Minibinder mutations against DegV domain-containing protein UU190

The target is DegV domain-containing protein UU190 from Ureaplasma parvum serovar 3.

Target sequence: MLWKNLDELFLKYDRVVILTLSSGLSSYFESLSIIKEDYKDKHLVCIDSRSVSIGILWLVDEINLLLKNNPSDEELISLVKQRSQKIIGGVIVNNLDQLIAGGRVKKTKGIIAKALRLKLIVRWNGQLDFMDKTPNLSTAIDKLLDIIDNQNHWRTNGIKNIAILTDLENESQINSLKTSLQEKIRQTIEIKISYLPGCIYAHVGLNNFAILIEAK

Starting binder sequence: MKLLIVFLLLYPASDDPDDDRKGIVVIRVERNNETGESTYYRGPVVPDDGDPDSILEALSNLSFPELLEEITREEFEEVLNKSKSFALRN

Co-folded model of the target and the binder:
Amino acid sequence: MLWKNLDELFLKYDRVVILTLSSGLSSYFESLSIIKEDYKDKHLVCIDSRSVSIGILWLVDEINLLLKNNPSDEELISLVKQRSQKIIGGVIVNNLDQLIAGGRVKKTKGIIAKALRLKLIVRWNGQLDFMDKTPNLSTAIDKLLDIIDNQNHWRTNGIKNIAILTDLENESQINSLKTSLQEKIRQTIEIKISYLPGCIYAHVGLNNFAILIEAK
Amino acid sequence: MKLLIVFLLLYPASDDPDDDRKGIVVIRVERNNETGESTYYRGPVVPDDGDPDSILEALSNLSFPELLEEITREEFEEVLNKSKSFALRN
């Protein structure tokens, strides 16, 4: 406990892989670069996941598979980066109050969007990016699926993993979303349901959901 | 080769909803290559002072099994969902 170093870890382990929450959501990846200078002679591998929530679990599974081939540290970083770029998602935002309070949406635009009952479509690609708007939920899902496909080509490559991340508690509402999404993706794959992570909540607020897709 | 996989997460420093201090949590992932099963361990919350020493403390705790709590994959998912963004980048 007096030790603020990694020497004990490297007595037990030949390689230490540290995966951080997306650099768009934390500064830990940058801080690890400082620490890495003291361990240049060790296999200390630091990887920015560029992901959140269940997407990080999908990367854990990919890293474990990649390690079976005993890649070099540089190969591992490159392969994980390629894999993380295939995990793309976005949020359909129904409640604009948190976005307005945080300065992500101008107050005047937020008032107009609320009056028109618009859904905002926000892409997650390491950071939150506003992409589109529509009053119709089914159309919002279609637009988000197209935005994700433009990034990771899941229609052509196929879906490896897909999840709905939501703070909704109504099981009937969740099942309706799941059924609608199942019909739209037209692939035989289980859609996982998970919680909308706190890091996204801080930006978008309550009563929203995200779709996260890992392409093959 | 013996491999350690860890996750470095931003986390609430306390249960007090009025306490907006941040903490660092590490999750250690061990995989049994024969069975393909993973075991997950949660380390203690270390207060985040903005100093790399806090990260080193959180990571060094992984050397001491008595400081770790075994958690399920579902509990790991819950930790990931509760992790605070680095809201300062918002």
């Amino acid at each position: 406990m007096l030790w603020k170093n990694l020497d004990e870890l490297f007595l037990k382990y030949d390689r230490v892989v540290i995966l951080t929450l997306s650099s768009g959501l934390s500064s830990y990846f940058e801080s690890l670069s400082i620490i890495k200078e003291d361990y240049k002679d060790k296999h200390l591998v630091c990887i920015d996941s560029r992901s959140v929530s269940i997407g990080i679990l999908w990367l854990v599974d990919e890293i474990n598979l990649l390690l079976k081939n005993n890649p070099s540290d540089e190969e591992l970083i490159s392969l994980v980066k390629q894999r993380s770029q295939k995990i793309i998602g976005g949020v359909i935002v129904n409640n604009l109050d948190q976005l307005i309070a945080g300065g992500r949406v101008k107050k005047t635009k937020g008032i107009i969007a609320k009056a028109l009952r618009l859904k905002l479509i926000v892409r997650w690609n390491g950071q939150l990016d506003f992409m589109d708007k529509t009053p119709n939920l089914s159309t919002a899902i279609d637009k988000l699926l197209d935005i994700i496909d433009n990034q990771n080509h899941w229609r052509t490559n196929g879906i490896k993993n897909i999840a709905i991340l939501t703070d909704l508690e109504n099981e009937s509402q969740i099942n309706s979303l799941k059924t609608s999404l199942q019909e739209k993706i037209r692939q035989t794959i289980e859609i996982k349901i998970s919680y909308l992570p706190g890091c996204i909540y801080a930006h978008v607020g309550l009563n929203n959901f995200a779709i996260l897709i890992e392409a093959k | 080769m013996k491999l350690l996989i860890v996750f470095l997460l931003l986390y609430p420093a306390s249960d007090d909803p009025d306490d907006d201090r941040k903490g660092i949590v590490v999750i250690r992932v061990e995989r049994n290559n024969e069975t393909g099963e993973s075991t997950y361990y949660r380390g203690p919350v270390v207060p985040d002072d903005g100093d790399p020493d806090s990260i080193l403390e959180a990571l060094s705790n992984l050397s001491f099994p008595e400081l770790l709590e075994e958690i399920t994959r579902e509990e790991f998912e819950e930790v990931l969902n509760k992790s605070k963004s680095f809201a300062l980048r918002n």

All structures and binding effects here are computed predictions, and experiments could show otherwise.

1. Q: Binder Pro52, in helix 1, rests against target Ile35. How does Pro52Trp compare with the starting design, the first template?
A: It ranks about the same, so the template stays. Tryptophan lies against target Ser31 and Ile34 instead, apparently trading one contact patch for another of similar value.

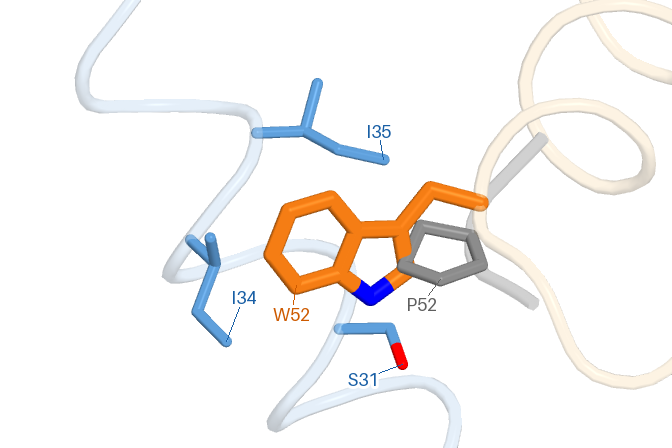
Pro52Trp near target Ser31, Ile34 and Ile35, with the old side chain gray, the new one orange and target residues blue. Each close-up shows one of several predicted models, with close polar atoms joined by dashes; the text goes by what most predictions agree on, which may be fewer bonds.

2. Q: Binder Leu9 in strand 1 grazes target Tyr28, and binder Asn61 in helix 1 grazes target Met1. What does Leu9Phe/Asn61Phe do?
A: The pair is expected to hurt and is dropped. The rings reach target Leu21 and Leu2, respectively, but binder Leu4 and Leu8 lose their contacts with target Leu9 and Leu32. The added bulk may disturb the strand's fit, though either mutation could be responsible.

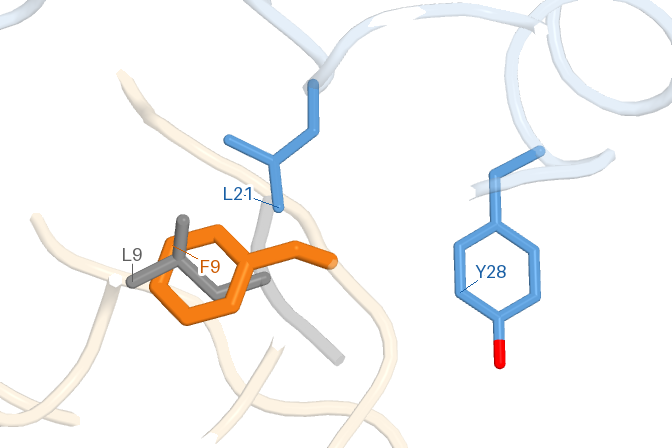
Leu9Phe beside target Leu21 and Tyr28.

3. Q: In strand 1, binder Ile5 only brushes target Val17, Ile63, Asn64 and Leu67. How does Ile5Leu fare?
A: It ranks slightly higher and becomes the template. Leucine settles against target Val17, Leu19 and Ile63. It branches farther from the backbone than isoleucine, a shape that probably suits this hydrophobic patch better.

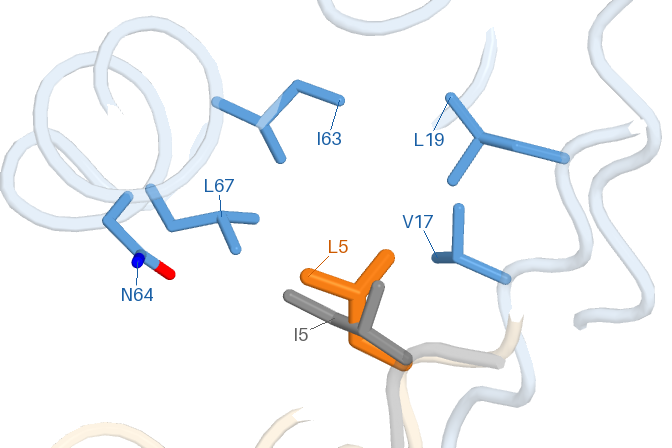
Ile5Leu among target Val17, Leu19, Ile63, Asn64 and Leu67.

4. Q: Binder Ser83, in helix 2, makes faint contact with target Leu21. What follows from Ser83Met?
A: This mutation is predicted to be very harmful and is discarded. The binder can no longer be placed reliably, so contacts cannot explain the result. There may simply be too little room for a long side chain.

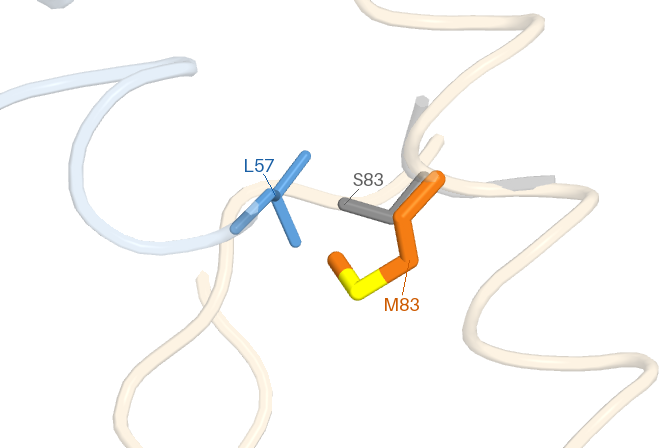
Ser83Met near target Leu57, with the template overlaid on the variant's pose.

5. Q: Binder Leu59 in helix 1 sits against target Leu6 and Ile18, while binder Ser85 in helix 2 skims target Cys199. Where does Leu59Phe/Ser85Tyr rank?
A: It ranks lower, and the template is kept. Phenylalanine retains the same partners, and tyrosine reaches target Gly198 and Ala202. Binder Leu8 and Ile55, however, come away from target Tyr28. That loss may outweigh the gains, but this step does not separate the two mutations.

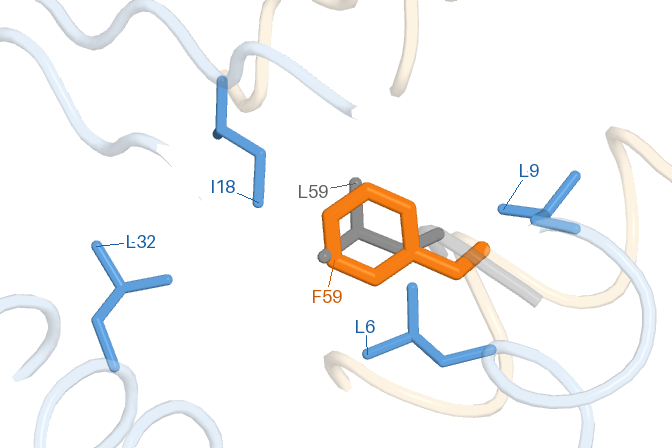
Leu59Phe with target Leu6, Leu9, Ile18 and Leu32.

6. Q: Binder Glu57, in helix 1, touches target Leu2. What is the effect of Glu57Trp?
A: It is predicted to be harmless but no improvement, and is not adopted. The new residue leans on target Trp3 and forms a backbone hydrogen bond with it. Chain ends are often flexible, which may limit the value of contacts here.

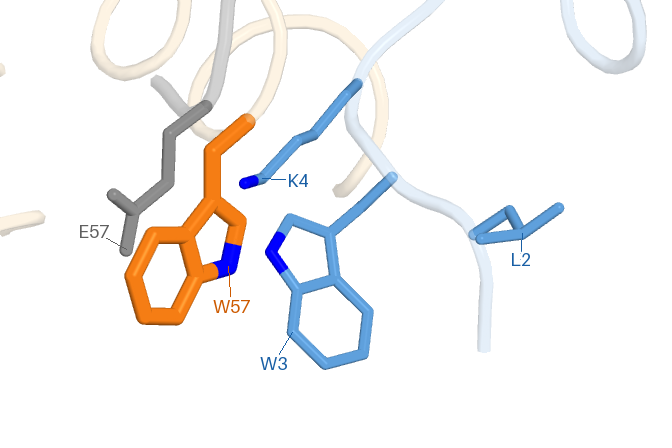
Glu57Trp beside target Leu2, Trp3 and Lys4.

7. Q: Binder Arg31 in strand 2 touches target Asn64 and lies near the target's similarly charged Lys68. Binder Ile55 in helix 1 meets target Tyr28 and Ile35. How does Arg31Tyr/Ile55Trp fare?
A: The combination is expected to hurt, so neither mutation is kept. Tyrosine retains the Asn64 contact and hydrogen-bonds to target Lys68, while tryptophan meets target Ser27 and Tyr28. The binder shifts, and its Lys2 loses backbone hydrogen bonding to target Asp14. Accommodating the rings may loosen the start of the strand pairing.

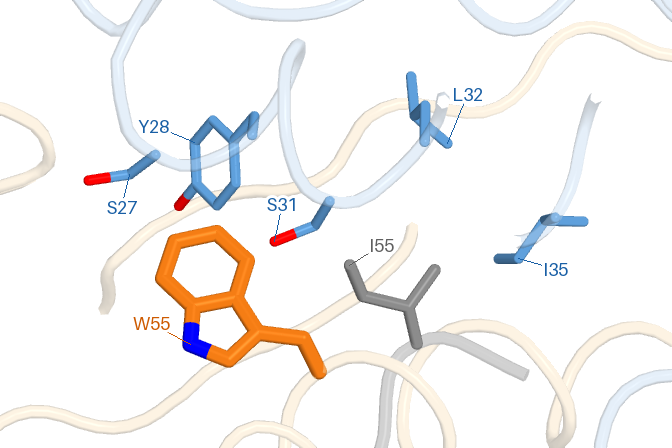
Ile55Trp among target Ser27, Tyr28, Ser31, Leu32 and Ile35.

8. Q: Binder Asn81, in helix 2, hydrogen-bonds to target Ser53 and touches target Pro197. What does Asn81Phe do?
A: The variant ranks about level with the template, which stays. The ring contacts target Ile54, Trp124, Pro197 and Cys199, so hydrophobic packing plausibly makes up for the lost hydrogen bond.

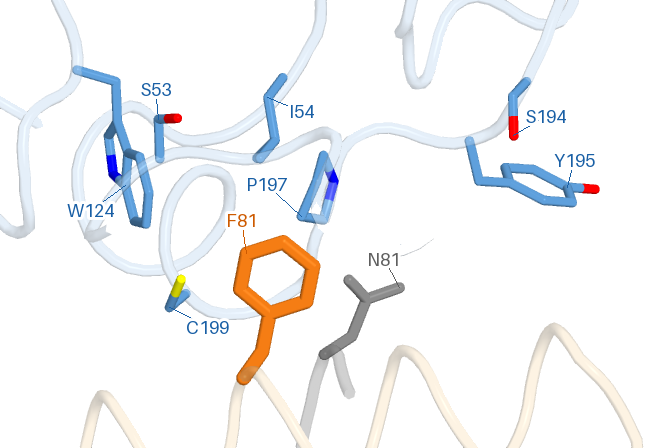
Asn81Phe with target residues including Ser53, Ile54, Trp124, Pro197 and Cys199.

9. Q: Binder Phe64, in a loop, rests on target Trp3. Binder Arg73 in helix 2 lies against target Leu57 and forms a salt bridge with target Asp61. What comes of Phe64Leu/Arg73His?
A: Together they are predicted to be roughly neutral and are not carried forward. The binder sits differently, with leucine making no lasting contact and histidine hydrogen-bonding to target Asn64 and touching target Lys68. This alternative arrangement may compensate for the missing salt bridge.

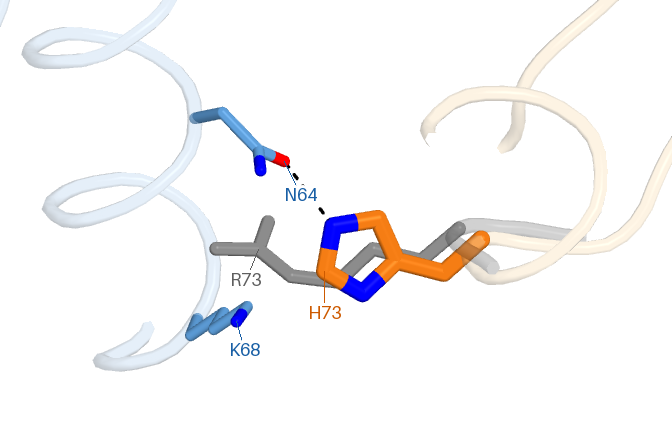
Arg73His near target Asn64 and Lys68, with the template overlaid on the variant's pose.

10. Q: The template still has Arg73 against target Leu57 and Asp61. How does Arg73Ile compare?
A: It ranks far lower and is dropped. The binder takes a different pose, in which isoleucine finds no consistent partner. A likely reason is that it offers neither arginine's salt bridge nor the hydrogen bond that histidine makes in step 9.

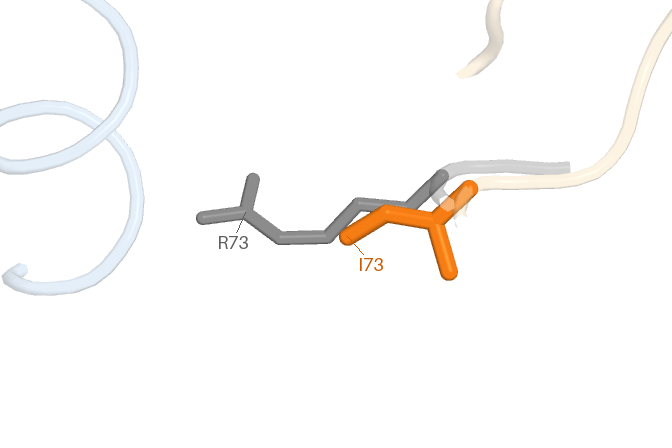
Arg73Ile, with the template overlaid on the variant's pose and no target residue close enough to draw.

11. Q: At the end of helix 2, binder Leu88 touches target Leu25, while binder Arg89 has no regular partner. What does Leu88Tyr/Arg89Phe do?
A: This step is predicted to be harmful, leaving the template unchanged. Tyrosine meets target Ile54 and Lys192 and hydrogen-bonds to target Trp58. Phenylalanine lies along target Ile193, Ser194 and Tyr195, pairing backbones with the first. These contacts come with a different pose, which presumably fits less well overall.

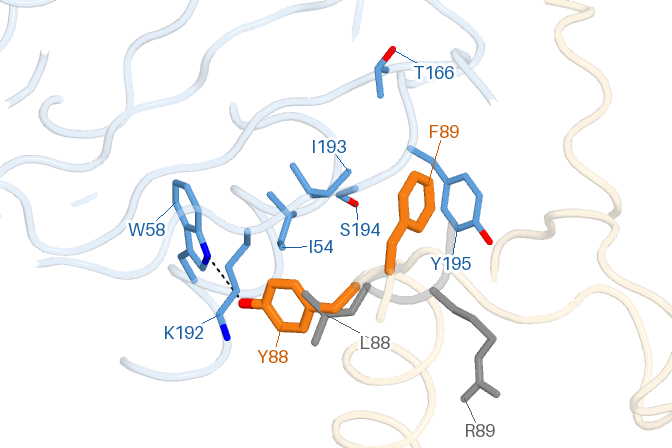
Leu88Tyr/Arg89Phe near target Ile54, Trp58 and Lys192 through Tyr195, with the template overlaid on the variant's pose.

12. Q: Binder Ser63 in helix 1 lightly touches target Glu8 and Leu9, and binder Asn81 engages target Ser53 and Pro197. Where does Ser63Asp/Asn81Ser rank?
A: It ranks about the same and is not adopted. Aspartate forms a salt bridge with target Lys12 and touches target Trp3 and Leu9, but also sits close to the target's negative Glu8. Serine exchanges asparagine's partners for target Tyr195. The gains and losses may cancel.

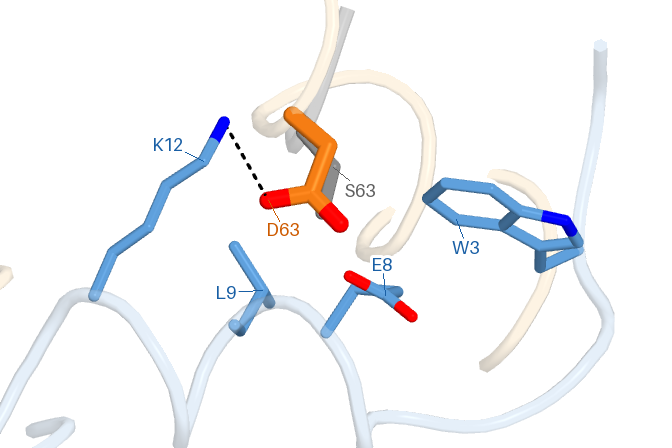
Ser63Asp among target Trp3, Glu8, Leu9 and Lys12.

13. Q: Arg73Glu reverses the charge of the binder residue that meets target Leu57 and Asp61. What is the result?
A: It is expected to hurt greatly, so arginine stays. The pose changes, and glutamate only skims target Lys68. Repulsion from target Asp61 probably disfavors the original placement, with little gained in the new one.

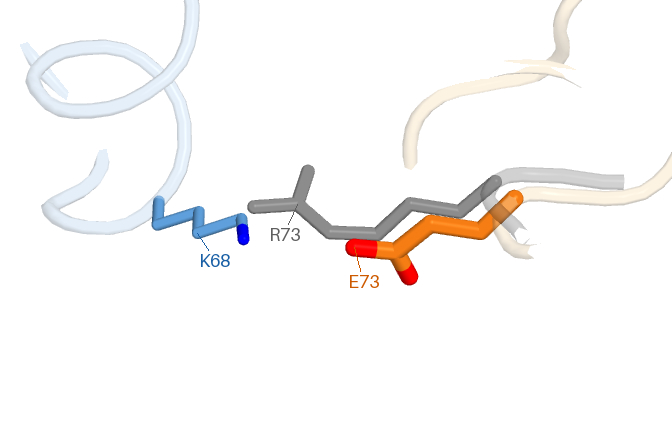
Arg73Glu near target Lys68, with the template overlaid on the variant's pose.

14. Q: Binder Leu3 in strand 1 contacts target Arg15 and Leu67, and binder Arg31 touches target Asn64 near target Lys68. How does Leu3Thr/Arg31Phe fare?
A: The pair is predicted to be helpful, and both mutations enter the template. Threonine keeps leucine's partners, adds target Val17 and hydrogen-bonds to target Arg15. Phenylalanine lies against target Asn64 and Lys68. The hydrogen bond, threonine's preference for strands and relief of charge repulsion could all contribute. Neither mutation is tested alone, and the lower-ranking pair in step 7 also removes that repulsion.

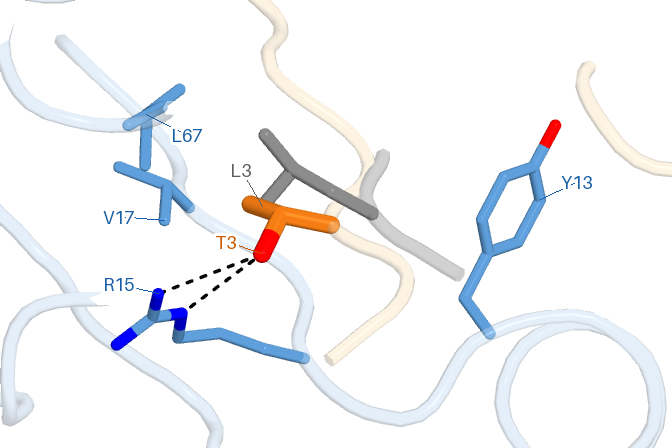
Leu3Thr beside target Tyr13, Arg15, Val17 and Leu67.

15. Q: Binder Lys84, in helix 2, leans on target Leu25. What does Lys84Thr do?
A: It ranks higher and becomes the template. Threonine nestles against target Val52 and Leu196 and hydrogen-bonds to the backbone of target Ser53. A short side chain bearing a methyl and a hydroxyl seems to suit this mostly nonpolar spot better than a long, charged one.

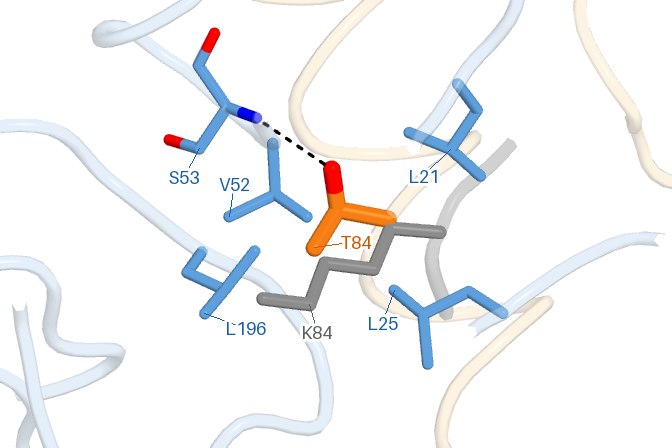
Lys84Thr among target Leu21, Leu25, Val52, Ser53 and Leu196.

The best design overall carries Leu3Thr/Ile5Leu/Arg31Phe/Lys84Thr. It ranks far higher than the start, and its interface is predicted with confidence.

Final binder sequence: MKTLLVFLLLYPASDDPDDDRKGIVVIRVEFNNETGESTYYRGPVVPDDGDPDSILEALSNLSFPELLEEITREEFEEVLNKSTSFALRN

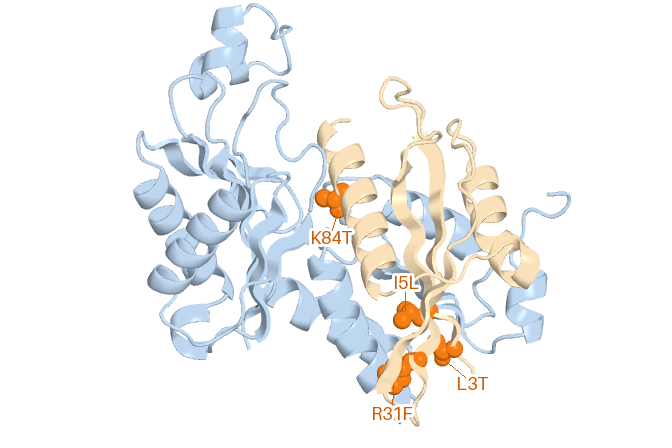
The final complex, with the target pale blue, the binder pale orange and the side chains that differ from the start as orange spheres.

The predictions favor a binder whose first strand pairs with the target's, the backbones of binder Lys2, Leu4, Val6 and Leu8 hydrogen-bonding along target Asp14 to Leu19. Hydrophobic side chains flank this pairing: binder Leu5 meets target Val17 and Ile63, and binder Phe7 meets target Leu19, Ile56 and Val60. In helix 1, the binder's aliphatic Ile55, Leu56 and Leu59 cover target Leu6, Ile18, Tyr28 and Ile35. A small hydrogen-bonding residue at binder position 3 and an uncharged ring at 31 are favored as a pair.

In helix 2, the predictions favor arginine at binder position 73 opposite target Asp61, serine over methionine at 83, and threonine at 84, while position 81 tolerates either asparagine or phenylalanine. They disfavor isoleucine or glutamate at 73 and the paired aromatic mutations tried at 9 and 61, 59 and 85, 31 and 55, and 88 and 89. Extra bulk alone is not expected to help, especially when it costs existing packing or backbone pairing.